# Fitting a minibinder to an NTF2-family protein

The chemical problem at this site is to satisfy two kinds of surface at once. The target, a nuclear transport factor 2 family protein from a Xanthomonadales bacterium, offers aromatic and aliphatic side chains alongside charged and polar ones. A binder must cover the oily groups without stranding the polar ones away from water or a partner.

Target sequence: MWALLLTLLLVGCASTSPSSSGRSTGSTAAVVQGYEAAFNAHSPEQVGRWLHEELSWLAIDGDQVRVEARGRAAMLQWLHGYFAQLPDVRAQIETFHGDGRYVAVHECLSWRHEGQARQQCAHGTYEIDNGLIRRVWYWPVEG

Starting binder, 67 residues: SEEEIKEAEELFFEAYRDVKRLKKKLKKTKSGFRRVLIIAQIDRLISFMKRAAQILGEEAEQEIANL

This is the structural model for those sequences.
Amino acid sequence: MWALLLTLLLVGCASTSPSSSGRSTGSTAAVVQGYEAAFNAHSPEQVGRWLHEELSWLAIDGDQVRVEARGRAAMLQWLHGYFAQLPDVRAQIETFHGDGRYVAVHECLSWRHEGQARQQCAHGTYEIDNGLIRRVWYWPVEG
Amino acid sequence: SEEEIKEAEELFFEAYRDVKRLKKKLKKTKSGFRRVLIIAQIDRLISFMKRAAQILGEEAEQEIANL
Repeated sequence: MWALLLTLLLVGCASTSPSSSGRSTGSTAAVVQGYEAAFNAHSPEQVGRWLHEELSWLAIDGDQVRVEARGRAAMLQWLHGYFAQLPDVRAQIETFHGDGRYVAVHECLSWRHEGQARQQCAHGTYEIDNGLIRRVWYWPVEG
Repeated sequence: SEEEIKEAEELFFEAYRDVKRLKKKLKKTKSGFRRVLIIAQIDRLISFMKRAAQILGEEAEQEIANL
């Protein structure tokens, strides 16, 4: 005697509420992520592909802004020495509230000394011009 | 040996002075990238001082702890 198996395929509505993490996924965030990957490859040449020729790398100190590096060429020269001195340094950059030109970040540098982890983080803002990093402002280091 | 102790002591004092100088520089340095380099330099000098202290004894180890 027959038994009807009713397989009801419920097409579930995939009503996924987006997680409100505040992260940006725009084109400016993609540039920062490309820079992050190149930095973590420890390749000044790959990093240079994300940098505007007239790059300004800036530090905020209260009401003052200091130029830490000016120009793509100077930054790449500095990075050669940086990676030589910090062979295991890595960047981890979270992006927030970006638009077509600016993106806010929380950026951490991690490295090791004799197996011990070290980390230092700061907030910052990247300015993107035609897919290239034109300026970065860093707030004072946290902690 | 006596020569090893003298050399270790001279290098220990040089490293100690360098660590103090770098700690002062770190207080004045606001750039995160530059601070990471200074911290790494201090770490390497302290590691060297700990190795020298194995030859020099507890007084040297106590000087490191006071940094």

The binder meets the target mainly through its second helix and the loop leading into it. Each mutant is built on the current lead, the best design so far, and compared with it. All structures and effects on binding here are computed predictions, and none is measured.

## 1. L37->D

Were the binder to carry L37->D, how would it fare against the starting design?

Result: It is predicted to bind worse. L37, in helix 2, rests against target Y82, Q85 and L86. Aspartate keeps only Y82, and binder F33 loses touch with target Y138. New contacts from binder A40 to target L86 and from binder R44 to target Q85 do not compensate. A short, charged side chain is probably a poor cover for this largely oily patch.

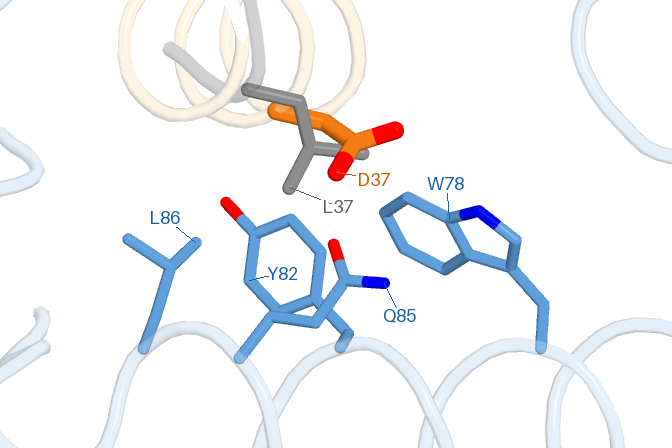
L37->D beside target W78, Y82, Q85 and L86, with the old side chain gray, the new one orange and target residues blue. These views use one predicted model apiece and draw its polar contacts as dashes; the description keeps to bonds found in a majority of the models.

## 2. D43->R

Does the D43->R mutant gain or lose affinity for the target?

Result: It loses predicted affinity. D43, in helix 2, forms a salt bridge with target R118 and lies against target H113, with a hydrogen bond involving the backbone. Arginine gives these up and lies on target L86. The binder shifts, with its K30 moving from target D61 to P140 and V141, and its F33 leaving target F39. Reversing the charge opposite R118 plausibly unsettles the whole arrangement.

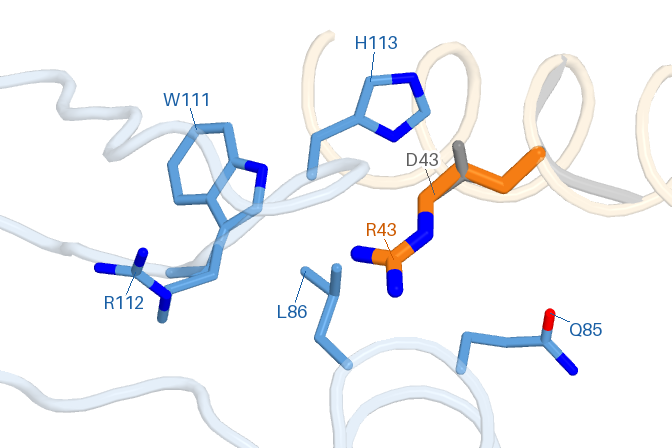
D43->R near target L86, W111 and H113, with the old binder laid onto the new pose.

## 3. R35->I

Does R35->I reduce the binder's affinity for the target?

Result: Yes, the prediction is that it does. R35, in helix 2, hydrogen-bonds to target Q120 and touches target V141. Isoleucine touches both, but its side chain cannot hydrogen-bond, and the backbone bond from binder G32 to Q120 also disappears. Leaving that glutamine without these partners may explain the drop.

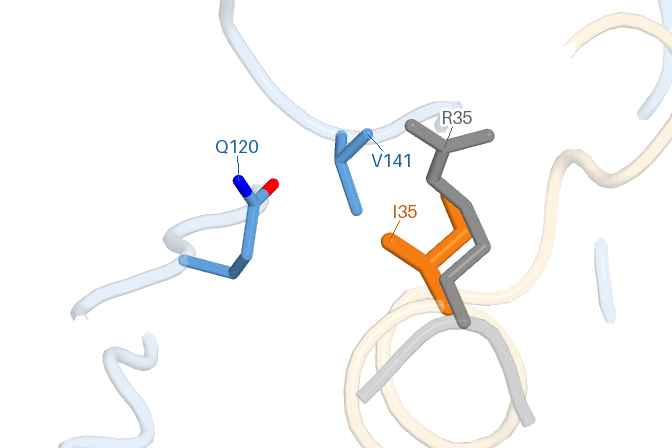
R35->I with target Q120 and V141.

## 4. V36->W

What happens to affinity when V36->W is introduced into the binder?

Result: Predicted affinity falls steeply. V36, in helix 2, nestles among target L86, L109, W111 and Q120. The mutant cannot be placed on the target with confidence, so there are no new contacts to read. The likely explanation is that a space suited to valine cannot hold an indole ring.

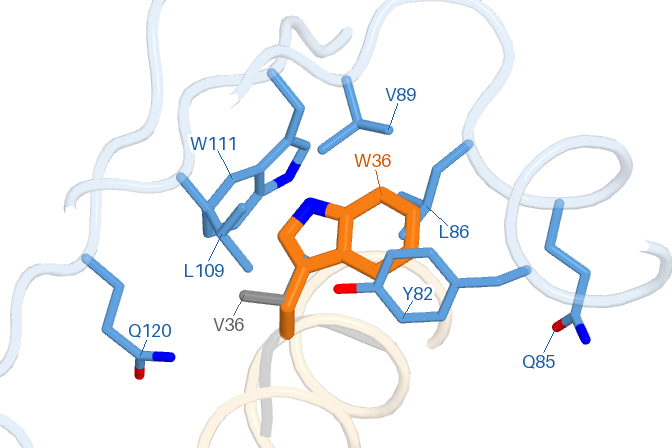
V36->W near target L86, L109, W111 and Q120, with the mutant laid onto the earlier design's pose.

## 5. S31->G

What happens to binding when the binder carries S31->G?

Result: Predicted binding improves, and this mutant becomes the current lead. S31, in the loop before helix 2, touches and hydrogen-bonds to target E68, whereas glycine only grazes target A59 and E68. The contacts do not explain the gain. Glycine can adopt backbone angles that are costly for serine, which might help the loop settle.

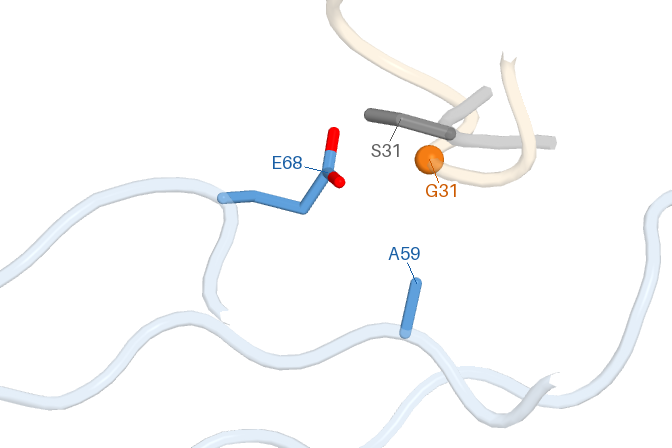
S31->G with target A59 and E68.

## 6. R34->K

Assume R34->K is introduced. Is binding predicted to drop?

Result: No, it is predicted to stay level, and the current lead keeps R34. This helix 2 arginine forms a salt bridge with target E68 and a hydrogen bond to its backbone. Lysine keeps the backbone bond and rests against E68 without the bridge, which suggests the ion pair adds little.

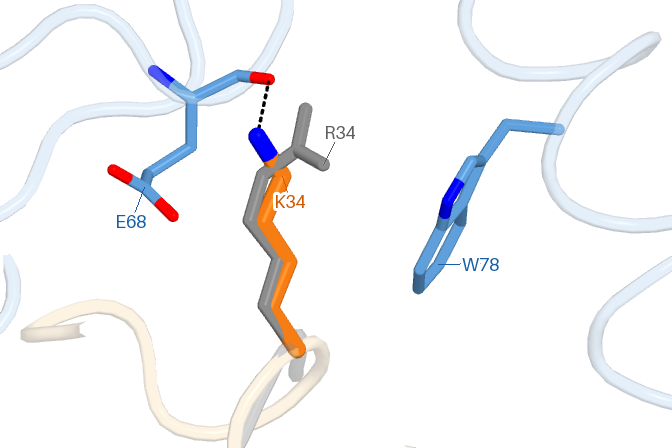
R34->K with target E68 and W78.

## 7. R44->H

With R44->H, how would the binder fare relative to the current lead?

Result: It is expected to bind worse. In the current lead, R44 reaches from helix 2 to hydrogen-bond with the backbone of target Q85. Histidine only brushes target Q85 and H113. Its shorter, stiffer side chain probably cannot deliver a donor to the same spot.

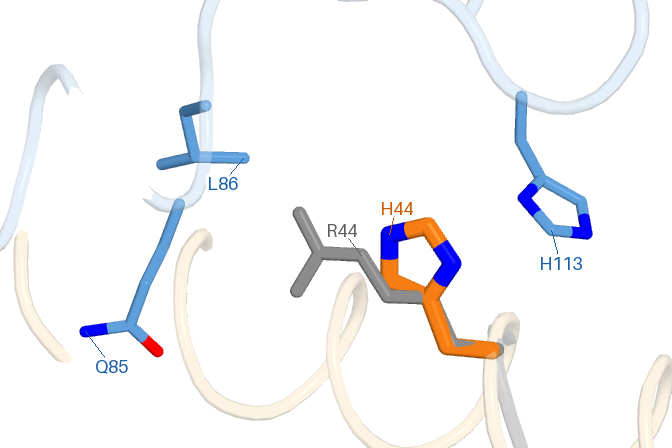
R44->H with target Q85, L86 and H113.

## 8. G32->F

Does the G32->F mutant gain or lose affinity?

Result: It gains predicted affinity and becomes the current lead, keeping S31->G. G32, at the start of helix 2, offers just a backbone hydrogen bond to target Q120. Phenylalanine trades that for broad contact with target E107, C108, L109, Q120, C121, A122, Y138 and V141, mostly on the strands. Binder I39 also comes to touch target Q120, and binder A40 meets target W111. The ring appears to fill a pocket that glycine leaves empty, burying nonpolar surface on both partners.

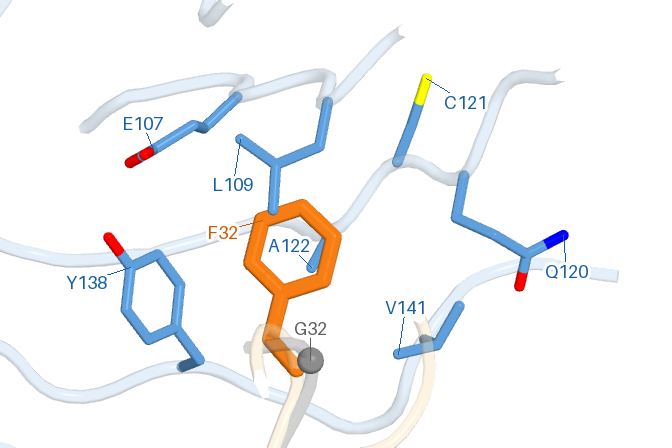
G32->F among target E107, L109, Q120, C121, A122, Y138 and V141.

## 9. E61->D

Does E61->D reduce the binder's affinity?

Result: No, predicted affinity stays much as it is, and the mutation is not kept. Binder position 61 lies in helix 3, where neither acid makes lasting contact with the target. Shortening the side chain while keeping its charge changes little there.

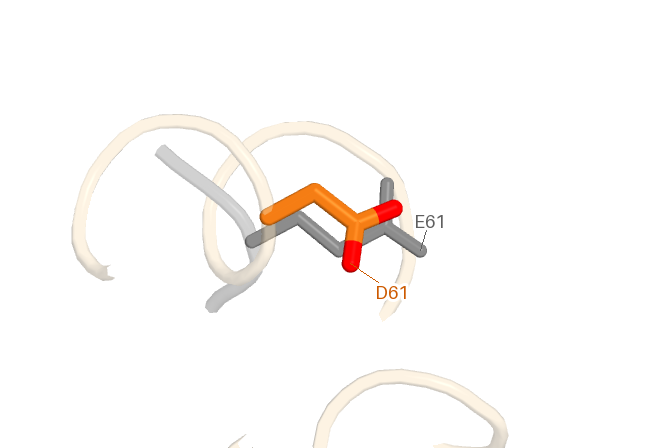
E61->D, with no target residue close enough to be drawn.

## 10. S47->D

What happens to affinity when S47->D is introduced?

Result: Predicted affinity falls. S47, in helix 2, hydrogen-bonds to target H113 and E114. Aspartate keeps the bond to H113 but presses its negative charge close to E114, and binder D43 loses its backbone hydrogen bond with H113. Repulsion between the acids is a likely cause, since a serine hydroxyl can donate to glutamate and a charged carboxylate cannot.

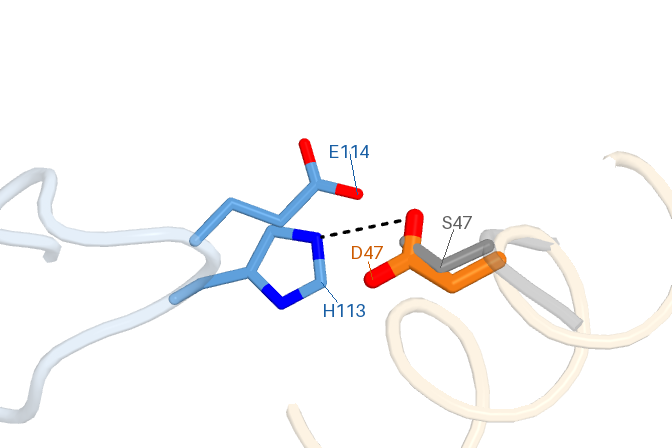
S47->D with target H113 and E114.

## 11. R34->K

What happens to binding when the current lead, now with F32, carries R34->K?

Result: Binding probably stays level, and R34 remains. This time lysine lies against target E68 and keeps the salt bridge but loses the hydrogen bond to its backbone, the reverse of mutant 6. Neither interaction seems essential by itself.

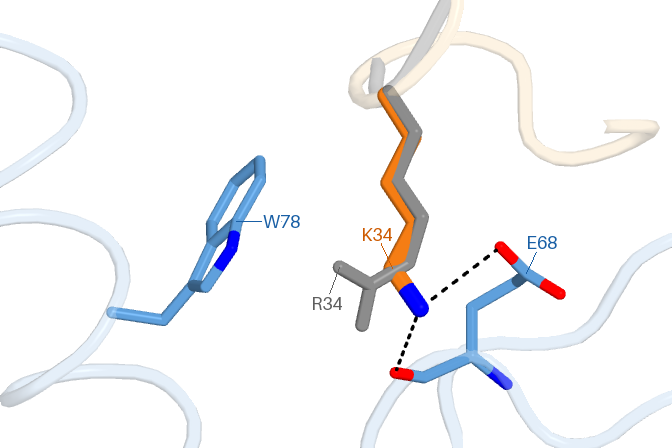
R34->K in the F32 background, with target E68 and W78.

## 12. F32->L

Assume F32->L is introduced. Is binding predicted to drop?

Result: No, it is predicted to stay level, and the current lead keeps F32. Leucine reaches the same target residues apart from C108. Elsewhere, binder R34 settles against target E68, while binder K30 loses its salt bridge with target D61 and its contact with target R66. Taken with the glycine comparison, this suggests that the pocket rewards hydrophobic bulk, aromatic or otherwise.

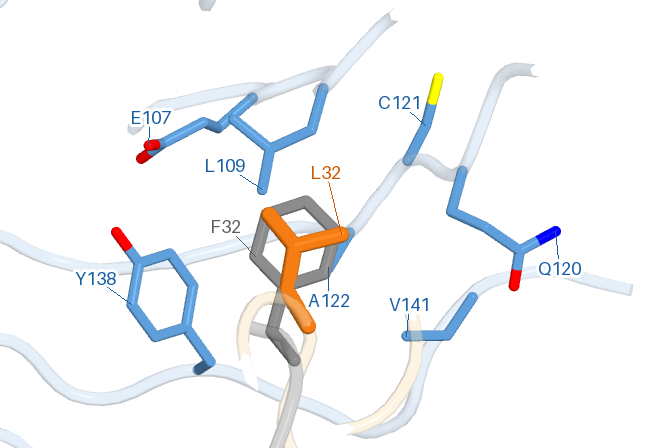
F32->L among target E107, L109, Q120, C121, A122, Y138 and V141.

## 13. R34->Q

Were the binder to carry R34->Q, how would it compare with the current lead?

Result: Predicted binding is on par, so the lead is unchanged. Glutamine gives up both of arginine's interactions with target E68 and leans on target W78. Even positive charge seems dispensable here, perhaps because water competes for the ion pair or because the new contact offsets its loss.

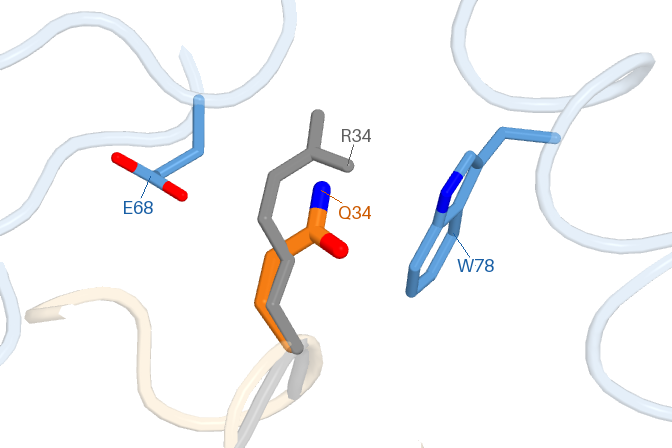
R34->Q with target E68 and W78.

## 14. Q41->M

Does the Q41->M mutant gain or lose affinity?

Result: Neither; predicted affinity is about the same, and Q41 stays. This helix 2 glutamine hydrogen-bonds to target Q85, which methionine hardly reaches. The bond is probably worth little, as is common when water can take a partner's place.

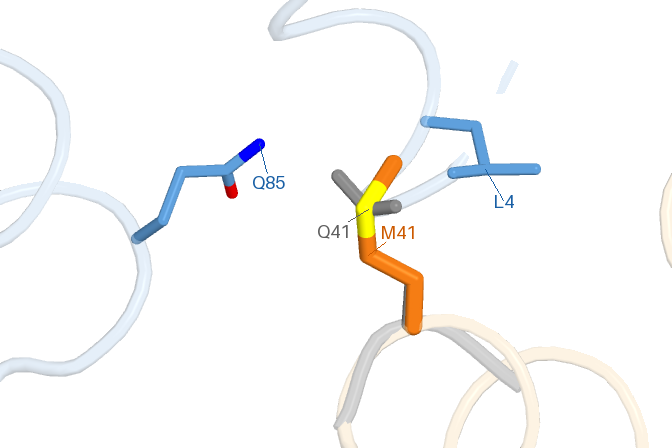
Q41->M with target L4 and Q85.

## 15. A40->I

Does A40->I reduce the binder's affinity?

Result: Yes, it lowers predicted affinity. A40, in helix 2, sits against target W111, and isoleucine touches target L86 and H113 as well. The added contacts do not account for the loss. The branched side chain may crowd a close approach between helix and target, and it also favors a helix less than alanine does.

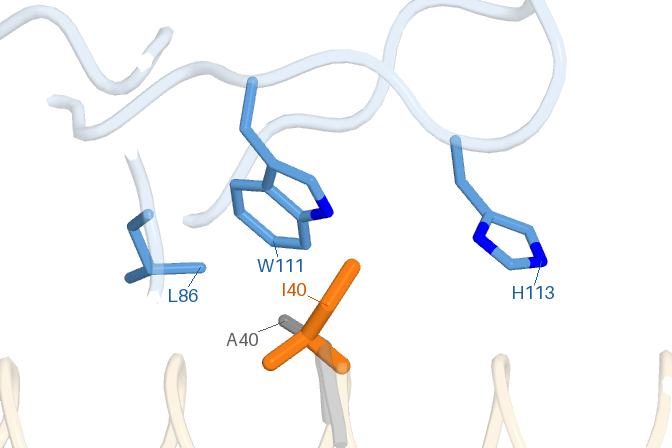
A40->I with target L86, W111 and H113.

## 16. K28->G

What happens to affinity when K28->G is introduced?

Result: Predicted affinity holds steady, and the mutation is not carried forward. K28, in helix 1, has no persistent contact with the target, and glycine merely skims target R66. The lysine appears to contribute little to the interface.

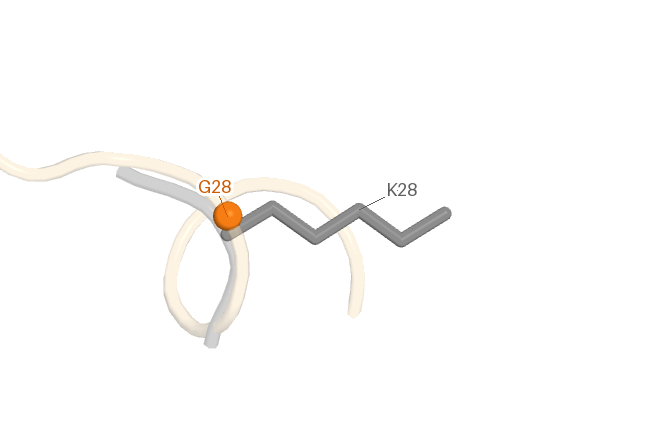
K28->G, with no target residue near enough to be drawn.

## 17. I39->M

What happens to binding when the binder carries I39->M?

Result: Binding probably stays level, and I39 is retained. Isoleucine and methionine both reach from helix 2 to lie against target W111 and Q120. Either medium-sized nonpolar side chain seems able to cover this surface.

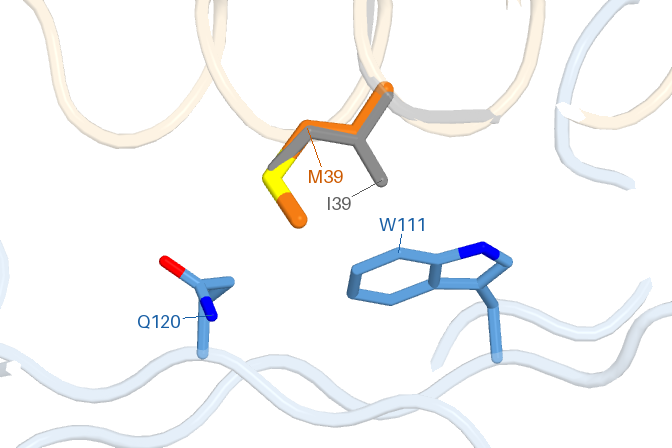
I39->M with target W111 and Q120.

## The best design

The best design is mutant 8, carrying S31->G + G32->F. It is predicted to bind far better than the starting design, and its interface is modelled with confidence.

Final sequence: SEEEIKEAEELFFEAYRDVKRLKKKLKKTKGFFRRVLIIAQIDRLISFMKRAAQILGEEAEQEIANL

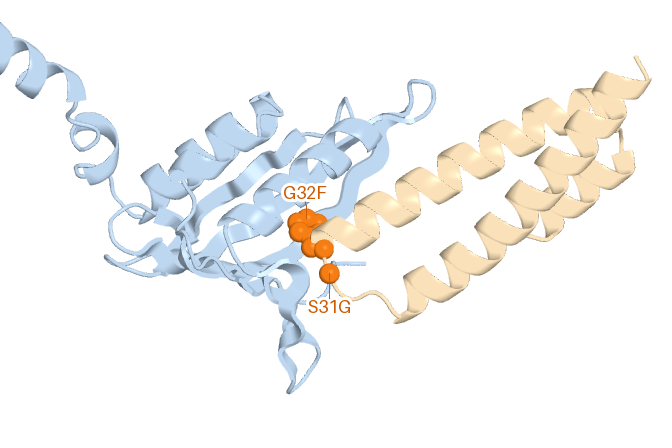
The final complex, with the target pale blue, the binder pale orange and the side chains that differ from the start as orange spheres.

## What this target wants from a binder

The predictions favor a hydrophobic helix face with side chains sized to their spaces. Binder position 32 does best with bulk, phenylalanine or leucine, in the pocket around target L109, A122 and Y138. Binder F33 lies among target F39, W57, W78, Y82, L109 and Y138 and looks central, though no mutant tests it. Binder positions 36 and 40 favor compact valine and alanine beside target W111, 37 favors leucine against target Y82 and L86, and 39 accepts isoleucine or methionine. In the preceding loop, glycine is preferred to serine at 31.

Around that core, the predictions favor particular polar partners: binder D43 for target H113 and R118, binder R44 for the backbone of target Q85, and binder S47 for target H113 and E114. Arginine also outperforms isoleucine at binder position 35, although its hydrogen bond to target Q120 is absent from the final model. Binder positions 28, 34, 41 and 61 tolerate the substitutions tried.

The changes to avoid, by these predictions, are bulk at binder position 36 above all, a larger branched residue at 40, an acid at 37 or 47, charge reversal at 43, and a side chain too short to reach at 44.